Designing an antibody against ThiS

The target is ThiS, a thiamine biosynthesis protein from an unclassified Saccharospirillum: MALFVNGEVVQLDSGTTLAALMNERYGERDNMAVALNRMVVPRADWARTELNQADRLDVFHAVAGG

The starting binder is an antibody Fv, with heavy and light variable domains: VH: QVQLQESGPGLVKPSETLSLTCTVSGGSISSGSYTWGWIRQPPGKGLEWIGSIYYDGSTYYNPSLKSRVTISVDTSKNQFSLKMNSMTAADTAVYYCARKPSGGDFDIPPGLAEAFDYWGQGTLVTVSS VL: QSALTQPPSVSGAPGQRVAISCTGSSANTGGKGYFHWYQQLPRTAPKLLIYGDEERPSGVPDRFSGSQSGTSASLVITGLQPEDEADYFCQSVDFSLAALVFGTGTKVTVL

Co-folded model of the target and the binder:
């Protein structure tokens, strides 16, 4: 399947969860937020959030102290 | 005004590696607001997206080219680069670097994060013996 | 290969209206991709003309307009002027190729 990450097209295996994607691309960073199709997904929900073809992910890098 | 300028050799021998650099001025490549792309255009033909890079090193490649393409960033020089292995005559084209707004900023209008808003002037690369 | 087909050329007299189609092959955009348009003047780099189907960047005249219907898009130029003579490319996503794709290009000639 293919979807967008910050406007970039990315190919993923079917059944990939948001947690798996975030870990593969960004590792275990604490200061990140994600919106799926313009709706914020709390970090606690990433492991149970399934991704679909043509989904739009917006990944935000929170700046600590700033 | 942000400006992008491609640099590199205009002639590459078959089977060798193309190496191009895009220098960004009038803006910072370290900004989280943009990704930086490479697009090519064979003479008299259309455009082909090669790939893009975010300042943290995250890369996005056209799957048709991914096996022979590497895009990298050097934030200290405000530059990003393209390497393309195993060049053939079919790779003769004008190569452009370009900027694309990043979707990680909610202030970006819908769809703009998928479009290239500033382009370099392009550099012709000819693959010939 | 490009998944977006455009007519090779269109022409019009000054002041006339021309339209350029951009047709996706099958449902590759899936009706979920935005269409963007670029103007390429002779021997220059492309310039973003329309993004997000219908939005004009600052400095683009309102005689340029875009629209989208499912897997296809259209660029309309009204009040055609000599400086509009250029190549025009659409751009979208192809979800089957997992790539950003450009259309085949359309040369606009001002008579």
């Amino acid at each position: 399947m293919a979807l967008f990450v910050n406007g970039e097209v990315v190919q993923l295996d079917s059944g990939t969860t948001l947690a798996a994607l975030m870990n593969e691309r960004y590792g275990e960073r604490d200061n990140m937020a994600v919106a799926l199709n313009r709706m914020v997904v709390p970090r606690a929900d990433w492991a149970r959030t399934e991704l679909n073809q043509a989904d739009r992910l917006d990944v935000f890098h929170a700046v600590a102290g700033g | 005004q942000v400006q992008l300028q491609e640099s590199g050799p205009g002639l590459v021998k078959p089977s060798e590696t193309l190496s191009l650099t895009c220098t960004v001025s009038g803006g910072s490549i370290s900004s989280g607001s943009y990704t930086w792309g490479w697009i090519r255009q064979p003479p008299g033909k259309g455009l082909e997206w090669i790939g893009s890079i975010y300042y943290d090193g995250s890369t996005y490649y056209n799957p048709s080219l991914k096996s022979r393409v590497t895009i990298s960033v050097d934030t200290s020089k405000n530059q990003f680069s393209l390497k393309m292995n195993s060049m053939t005559a079919a790779d003769t084209a004008v190569y452009y670097c370009a900027r694309k707004p990043s979707g990680g900023d909610f202030d970006i209008p819908p769809g703009l994060a998928e479009a290239f808003d500033y382009w370099g002037q392009g550099t012709l690369v000819t693959v010939s013996s | 290969q490009s998944a977006l087909t455009q007519p090779p050329s269109v022409s019009g007299a000054p002041g006339q209206r021309v339209a350029i189609s951009c047709t996706g092959s099958s449902a590759n955009t899936g009706g979920k991709g935005y269409f963007h348009w670029y103007q390429q003047l002779p021997r220059t780099a492309p310039k973003l003309l329309i993004y997000g189907d219908e939005e004009r960047p600052s400095g683009v005249p309102d005689r340029f307009s875009g629209s989208q219907s499912g897997t296809s898009a259209s660029l309309v130029i009204t009040g055609l002027q000599p400086e509009d003579e250029a190549d025009y490319f659409c751009q979208s996503v192809d979800f089957s190729l997992a790539a950003l794709v450009f259309g085949t290009g359309t040369k606009v000639t001002v008579l």

The site centres on target Ala2 to Gln11, where two strands turn at Asn6 and Gly7. Nearby lie target Arg25, on a helix, and the loop and strand from Gln53 to His61. Antibody residues are marked heavy or light, and numbering is sequential along each chain, not by an antibody scheme. All structures and binding effects here are predictions, and experiments might disagree.

What happens with light Ala99Gly, which removes a methyl group from a CDR-L3 residue that only grazes target Val9? Predicted binding is much weaker than for the starting design, and the mutant cannot be placed reliably on the target. So faint a contact does not explain the loss. Glycine may loosen the loop that positions the neighbouring side chains.

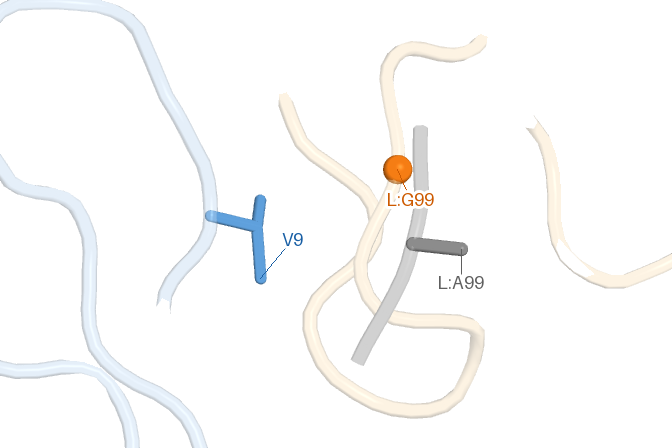
Light Ala99Gly beside target Val9, with the old side chain in gray, the new in orange and target residues in blue. In every panel, a dashed line is a polar contact in that particular model; the discussion ignores those that don't recur across predictions.

Heavy Glu114, in CDR-H3, lies against target Phe4 and Gly7 and forms a salt bridge with target Arg56. What does heavy Glu114Asp do? Predicted affinity falls, and the binding geometry becomes uncertain. Aspartate keeps the charge but is a carbon shorter, so it may struggle to reach the same partners.

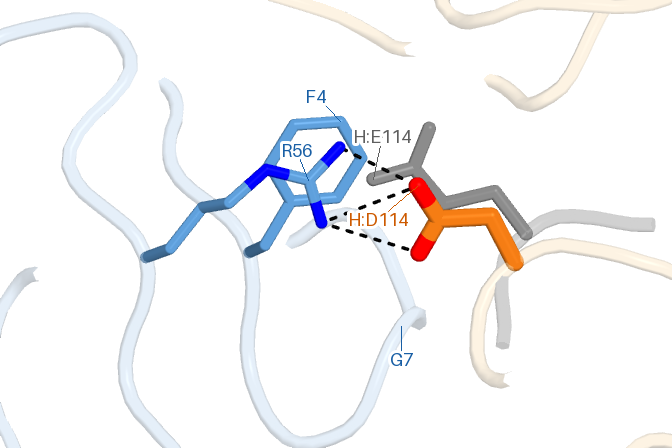
Heavy Glu114Asp with target Phe4, Gly7 and Arg56.

In the same loop, heavy Lys100 hydrogen-bonds to the backbone of target Gly7 and pairs with the charge of target Glu8. How does heavy Lys100Ala fare? The modelled interaction gets weaker. There is no dependable structure to inspect, but alanine's methyl group can supply neither interaction, which is the likely cost.

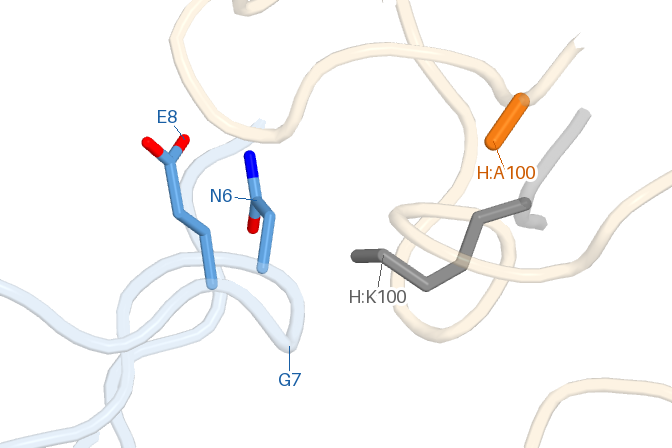
Heavy Lys100Ala with target Asn6, Gly7 and Glu8.

What if heavy Thr35Arg, heavy Gly104Tyr and light Phe95Trp come together? Heavy Thr35 touches and hydrogen-bonds to target Glu8, the backbone of heavy Gly104 bonds to target Asn6, and light Phe95 rests on target Ala2, Phe4, Gln53 and Ala54. Predicted affinity falls sharply, leaving no trustworthy arrangement of the complex. Each new residue is larger, so crowding is plausible, but no single mutation can be blamed.

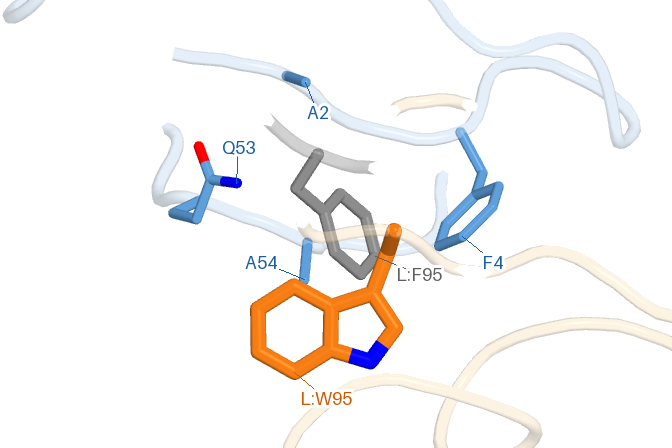
Light Phe95Trp with target Ala2, Phe4, Gln53 and Ala54.

Heavy Tyr60, in CDR-H2, lays its ring against target Glu8, Val10 and Arg25. What follows from heavy Tyr60Lys? Predicted binding is far weaker, and the lysine's position is unresolved. It could in principle pair with target Glu8, but it probably covers this patch poorly and brings a positive charge near target Arg25.

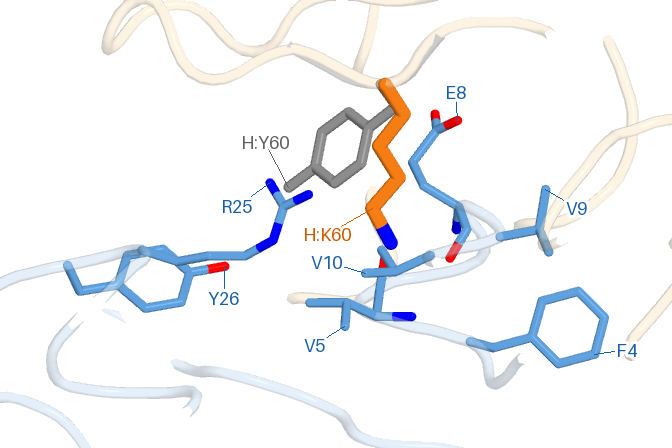
Heavy Tyr60Lys laid onto the earlier design's pose, with target residues including Glu8, Val10 and Arg25.

What about light Phe95Tyr alone, adding a hydroxyl to the CDR-L3 ring that meets target Ala2, Phe4, Gln53 and Ala54? The modelled interaction gets weaker, with no reliable view of the new contacts. A hydroxyl may be costly to bury among mostly nonpolar side chains. The starting design remains the running best.

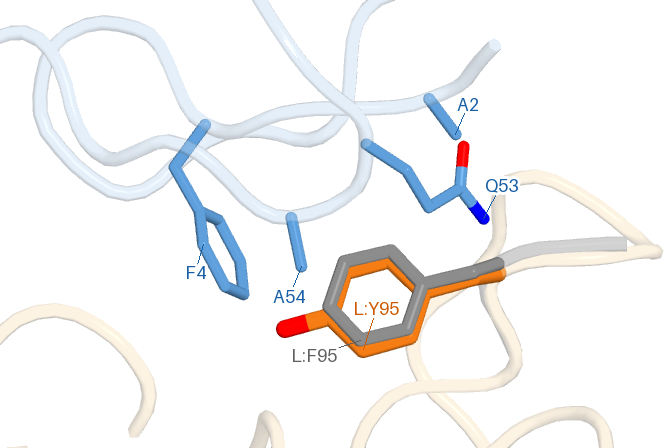
Light Phe95Tyr with target Ala2, Phe4, Gln53 and Ala54.

Heavy Ser58, in CDR-H2, just brushes target Arg25. Which way does heavy Ser58Tyr move things? Predicted affinity rises, and this mutant becomes the running best. The tyrosine settles against target Arg25. Arginine's long chain and flat charged end make a good surface for an aromatic ring, and that added contact probably accounts for the gain.

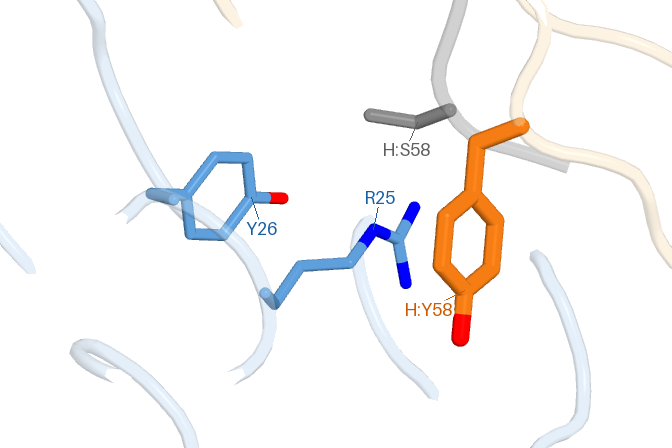
Heavy Ser58Tyr with target Arg25 and Tyr26.

In this running best, heavy Tyr60 contacts target Glu8 and Val10 and hydrogen-bonds to target Arg25. What is the effect of heavy Tyr60Phe? Predicted binding is weaker, so the tyrosine stays. Phenylalanine still meets target Glu8 and Val10 but loses the hydrogen bond, suggesting that the hydroxyl is useful in this setting.

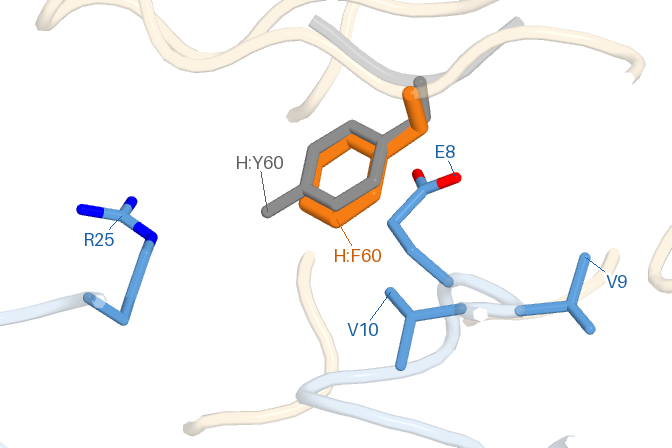
Heavy Tyr60Phe with target Glu8, Val9, Val10 and Arg25.

How does heavy Tyr58Asp compare, exchanging the ring against target Arg25 for a negative charge? Predicted affinity falls, and the mutation is dropped. The aspartate does form a salt bridge with target Arg25, and heavy Ser52 gains a hydrogen bond to target Glu8, but heavy Tyr60 loses its bond to the arginine. Charged groups must shed water to pair, and this pair apparently does not repay the lost ring contact and hydrogen bond.

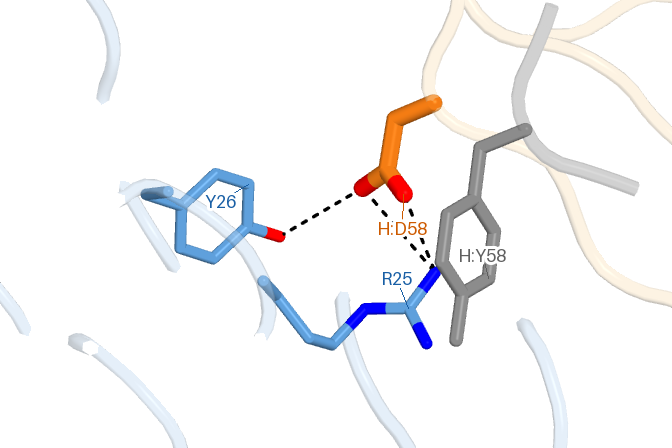
Heavy Tyr58Asp with target Arg25 and Tyr26.

Light Gly33, in CDR-L1, makes only glancing contact with target Arg56. What does a ring do here, in light Gly33Tyr? Predicted binding is about the same, and the running best stands. The tyrosine also hardly meets the arginine, so its bulk seems to add little to the interface.

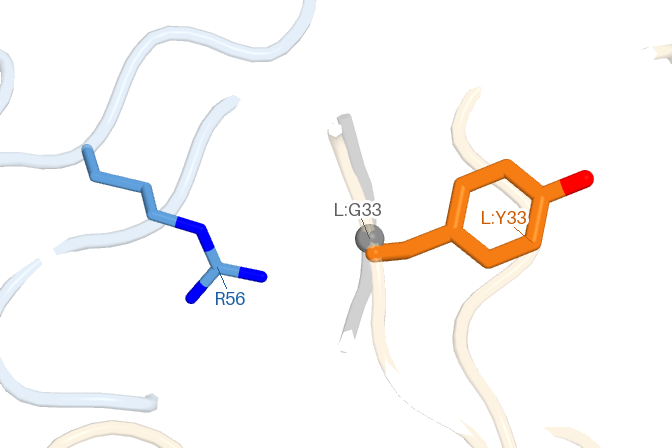
Light Gly33Tyr with target Arg56.

And heavy Ser102Gly, at a CDR-H3 position that skims target Asn6? The modelled interaction is essentially unchanged, and the serine is retained. Glycine sits just as lightly against the target, which suggests that this side chain contributes little. Heavy Ser52 gains a hydrogen bond to target Glu8, without evident net benefit.

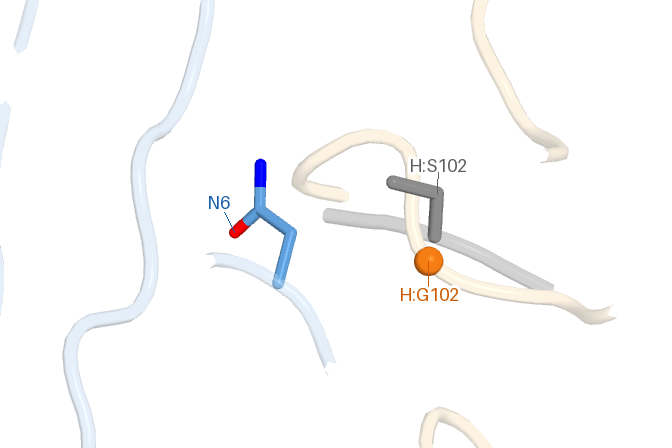
Heavy Ser102Gly with target Asn6.

Light Phe95 now rests on target Ala2, Phe4 and Ala54. What comes of light Phe95Leu, another hydrophobic residue? Predicted affinity falls steeply, the complex has no well-defined arrangement, and the mutation is discarded. Together with the tyrosine result, this suggests that the patch prefers a flat, nonpolar ring, whose shape a branched side chain cannot reproduce.

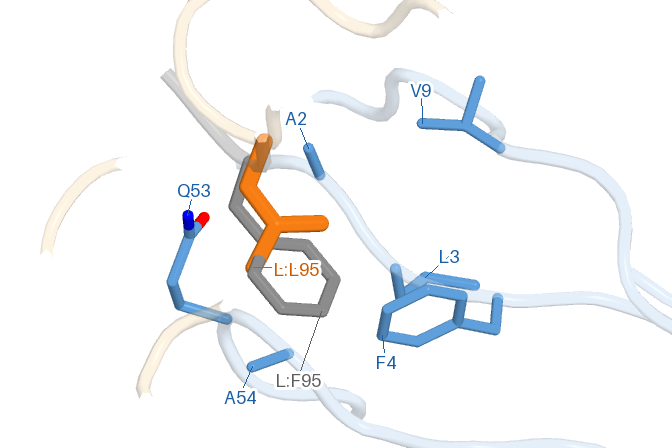
Light Phe95Leu with target residues including Ala2, Phe4 and Ala54.

Further along CDR-L3, light Leu100 scarcely reaches target Phe4 and Val9. How does the interface respond to light Leu100Trp? The modelled interaction gets stronger, and the mutation joins heavy Tyr58 in the running best. Tryptophan presses against target Phe4, Glu8 and Val9, while heavy Glu114 gives up its contact with target Phe4. The broad indole probably fills space that leucine leaves open.

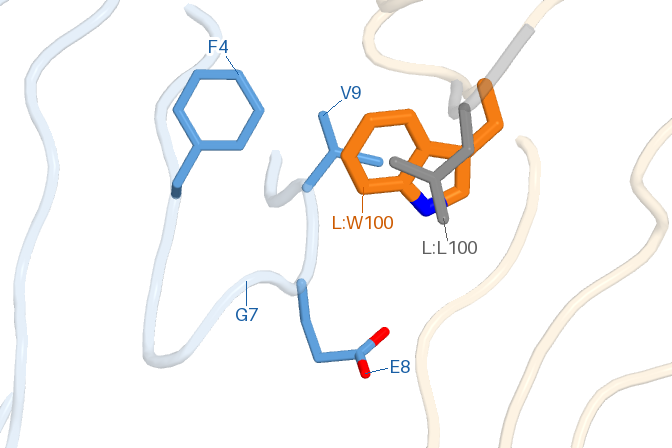
Light Leu100Trp with target Phe4, Gly7, Glu8 and Val9.

What should we expect from heavy Tyr58Ser, heavy Tyr60Phe and heavy Gly104Leu combined? At this point heavy Tyr58 lies against target Arg25 and hydrogen-bonds to target Glu24. Heavy Tyr60 contacts target Glu8 and Val10 and bonds to target Arg25, while heavy Gly104 only grazes target Asn6, Val59 and Phe60. Predicted binding is stronger, and all three mutations pass into the running best.

Heavy Ser58 keeps just a faint contact with target Arg25, heavy Phe60 spreads over target Val5, Glu8, Val10 and Arg25, and heavy Leu104 fits against target Asn6, Asp58 and Phe60. Elsewhere, heavy Asp56 trades a salt bridge with target Arg25 for a hydrogen bond to target His61. The backbone of heavy Thr59 bonds to target Arg25, heavy Phe106 meets target Arg38, and light Tyr34 loses its packing against target Arg56. Since the earlier single mutations favor tyrosine at heavy 58 and 60, the leucine or a shift in the overall fit may be compensating, but no mutant separates these effects.

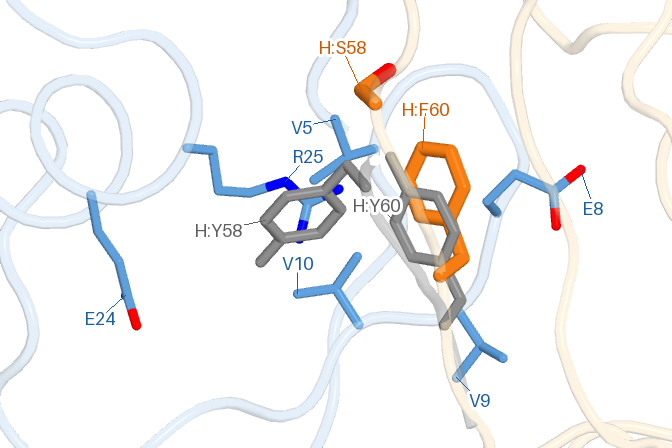
Heavy Tyr60Phe and heavy Tyr58Ser with target residues including Val5, Glu8, Val10, Glu24 and Arg25.

Heavy Ser52, in CDR-H2, is now in marginal contact with target Glu8. Where does heavy Ser52Asn lead? Predicted affinity falls, so the serine stays. Asparagine touches and hydrogen-bonds to target Glu8. Heavy Tyr54 gains contact with that glutamate and a bond to the backbone of target Asn6, and light Asn28 bonds to target Gln53. However, light Trp100 loses a hydrogen bond that it makes to target Glu8 in the running best. Competition for the glutamate is possible, though the contacts do not clearly explain the result.

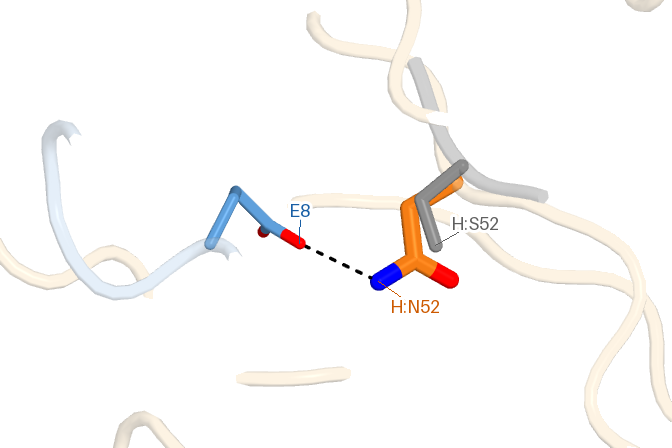
Heavy Ser52Asn with target Glu8.

The best design overall carries heavy Tyr60Phe, heavy Gly104Leu and light Leu100Trp. Its interface is modelled with confidence, and its predicted binding is much stronger than at the start.

Its sequence is: VH: QVQLQESGPGLVKPSETLSLTCTVSGGSISSGSYTWGWIRQPPGKGLEWIGSIYYDGSTFYNPSLKSRVTISVDTSKNQFSLKMNSMTAADTAVYYCARKPSGLDFDIPPGLAEAFDYWGQGTLVTVSS VL: QSALTQPPSVSGAPGQRVAISCTGSSANTGGKGYFHWYQQLPRTAPKLLIYGDEERPSGVPDRFSGSQSGTSASLVITGLQPEDEADYFCQSVDFSLAAWVFGTGTKVTVL

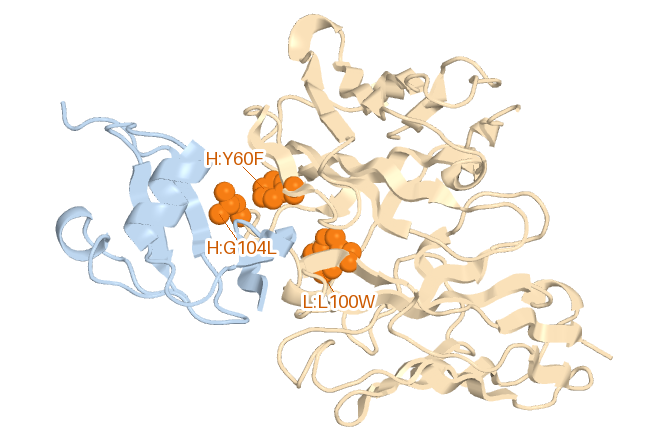
The whole final complex, with the target in pale blue, the binder in pale orange and side chains that differ from the start as orange spheres.

What, then, does ThiS want from a binder? The predictions favor aromatic cover for its first strands: phenylalanine at light 95 against target Ala2, Phe4 and Ala54, tryptophan at light 100 across target Phe4, Glu8 and Val9, and a ring at heavy 60 beside target Val10 and Arg25. Tyrosine is preferred at heavy 60 when compared directly alongside heavy Tyr58, while phenylalanine serves in combination with heavy Ser58 and Leu104. Target Glu8 also has polar partners worth keeping, notably the positive charge of heavy Lys100, accompanied by hydrogen bonds from heavy Thr35 and light Trp100.

The predictions argue against glycine at light 99, leucine or tyrosine at light 95, asparagine at heavy 52, and replacing the rings at heavy 58 and 60 with aspartate and lysine respectively. Shortening heavy Lys100 or Glu114 is also disfavored in the starting design, although the glutamate is not among the final design's main contacts. Overall, they favor side chains that fit closely against this surface, and an extra hydrogen bond or salt bridge has to be weighed against whatever it displaces.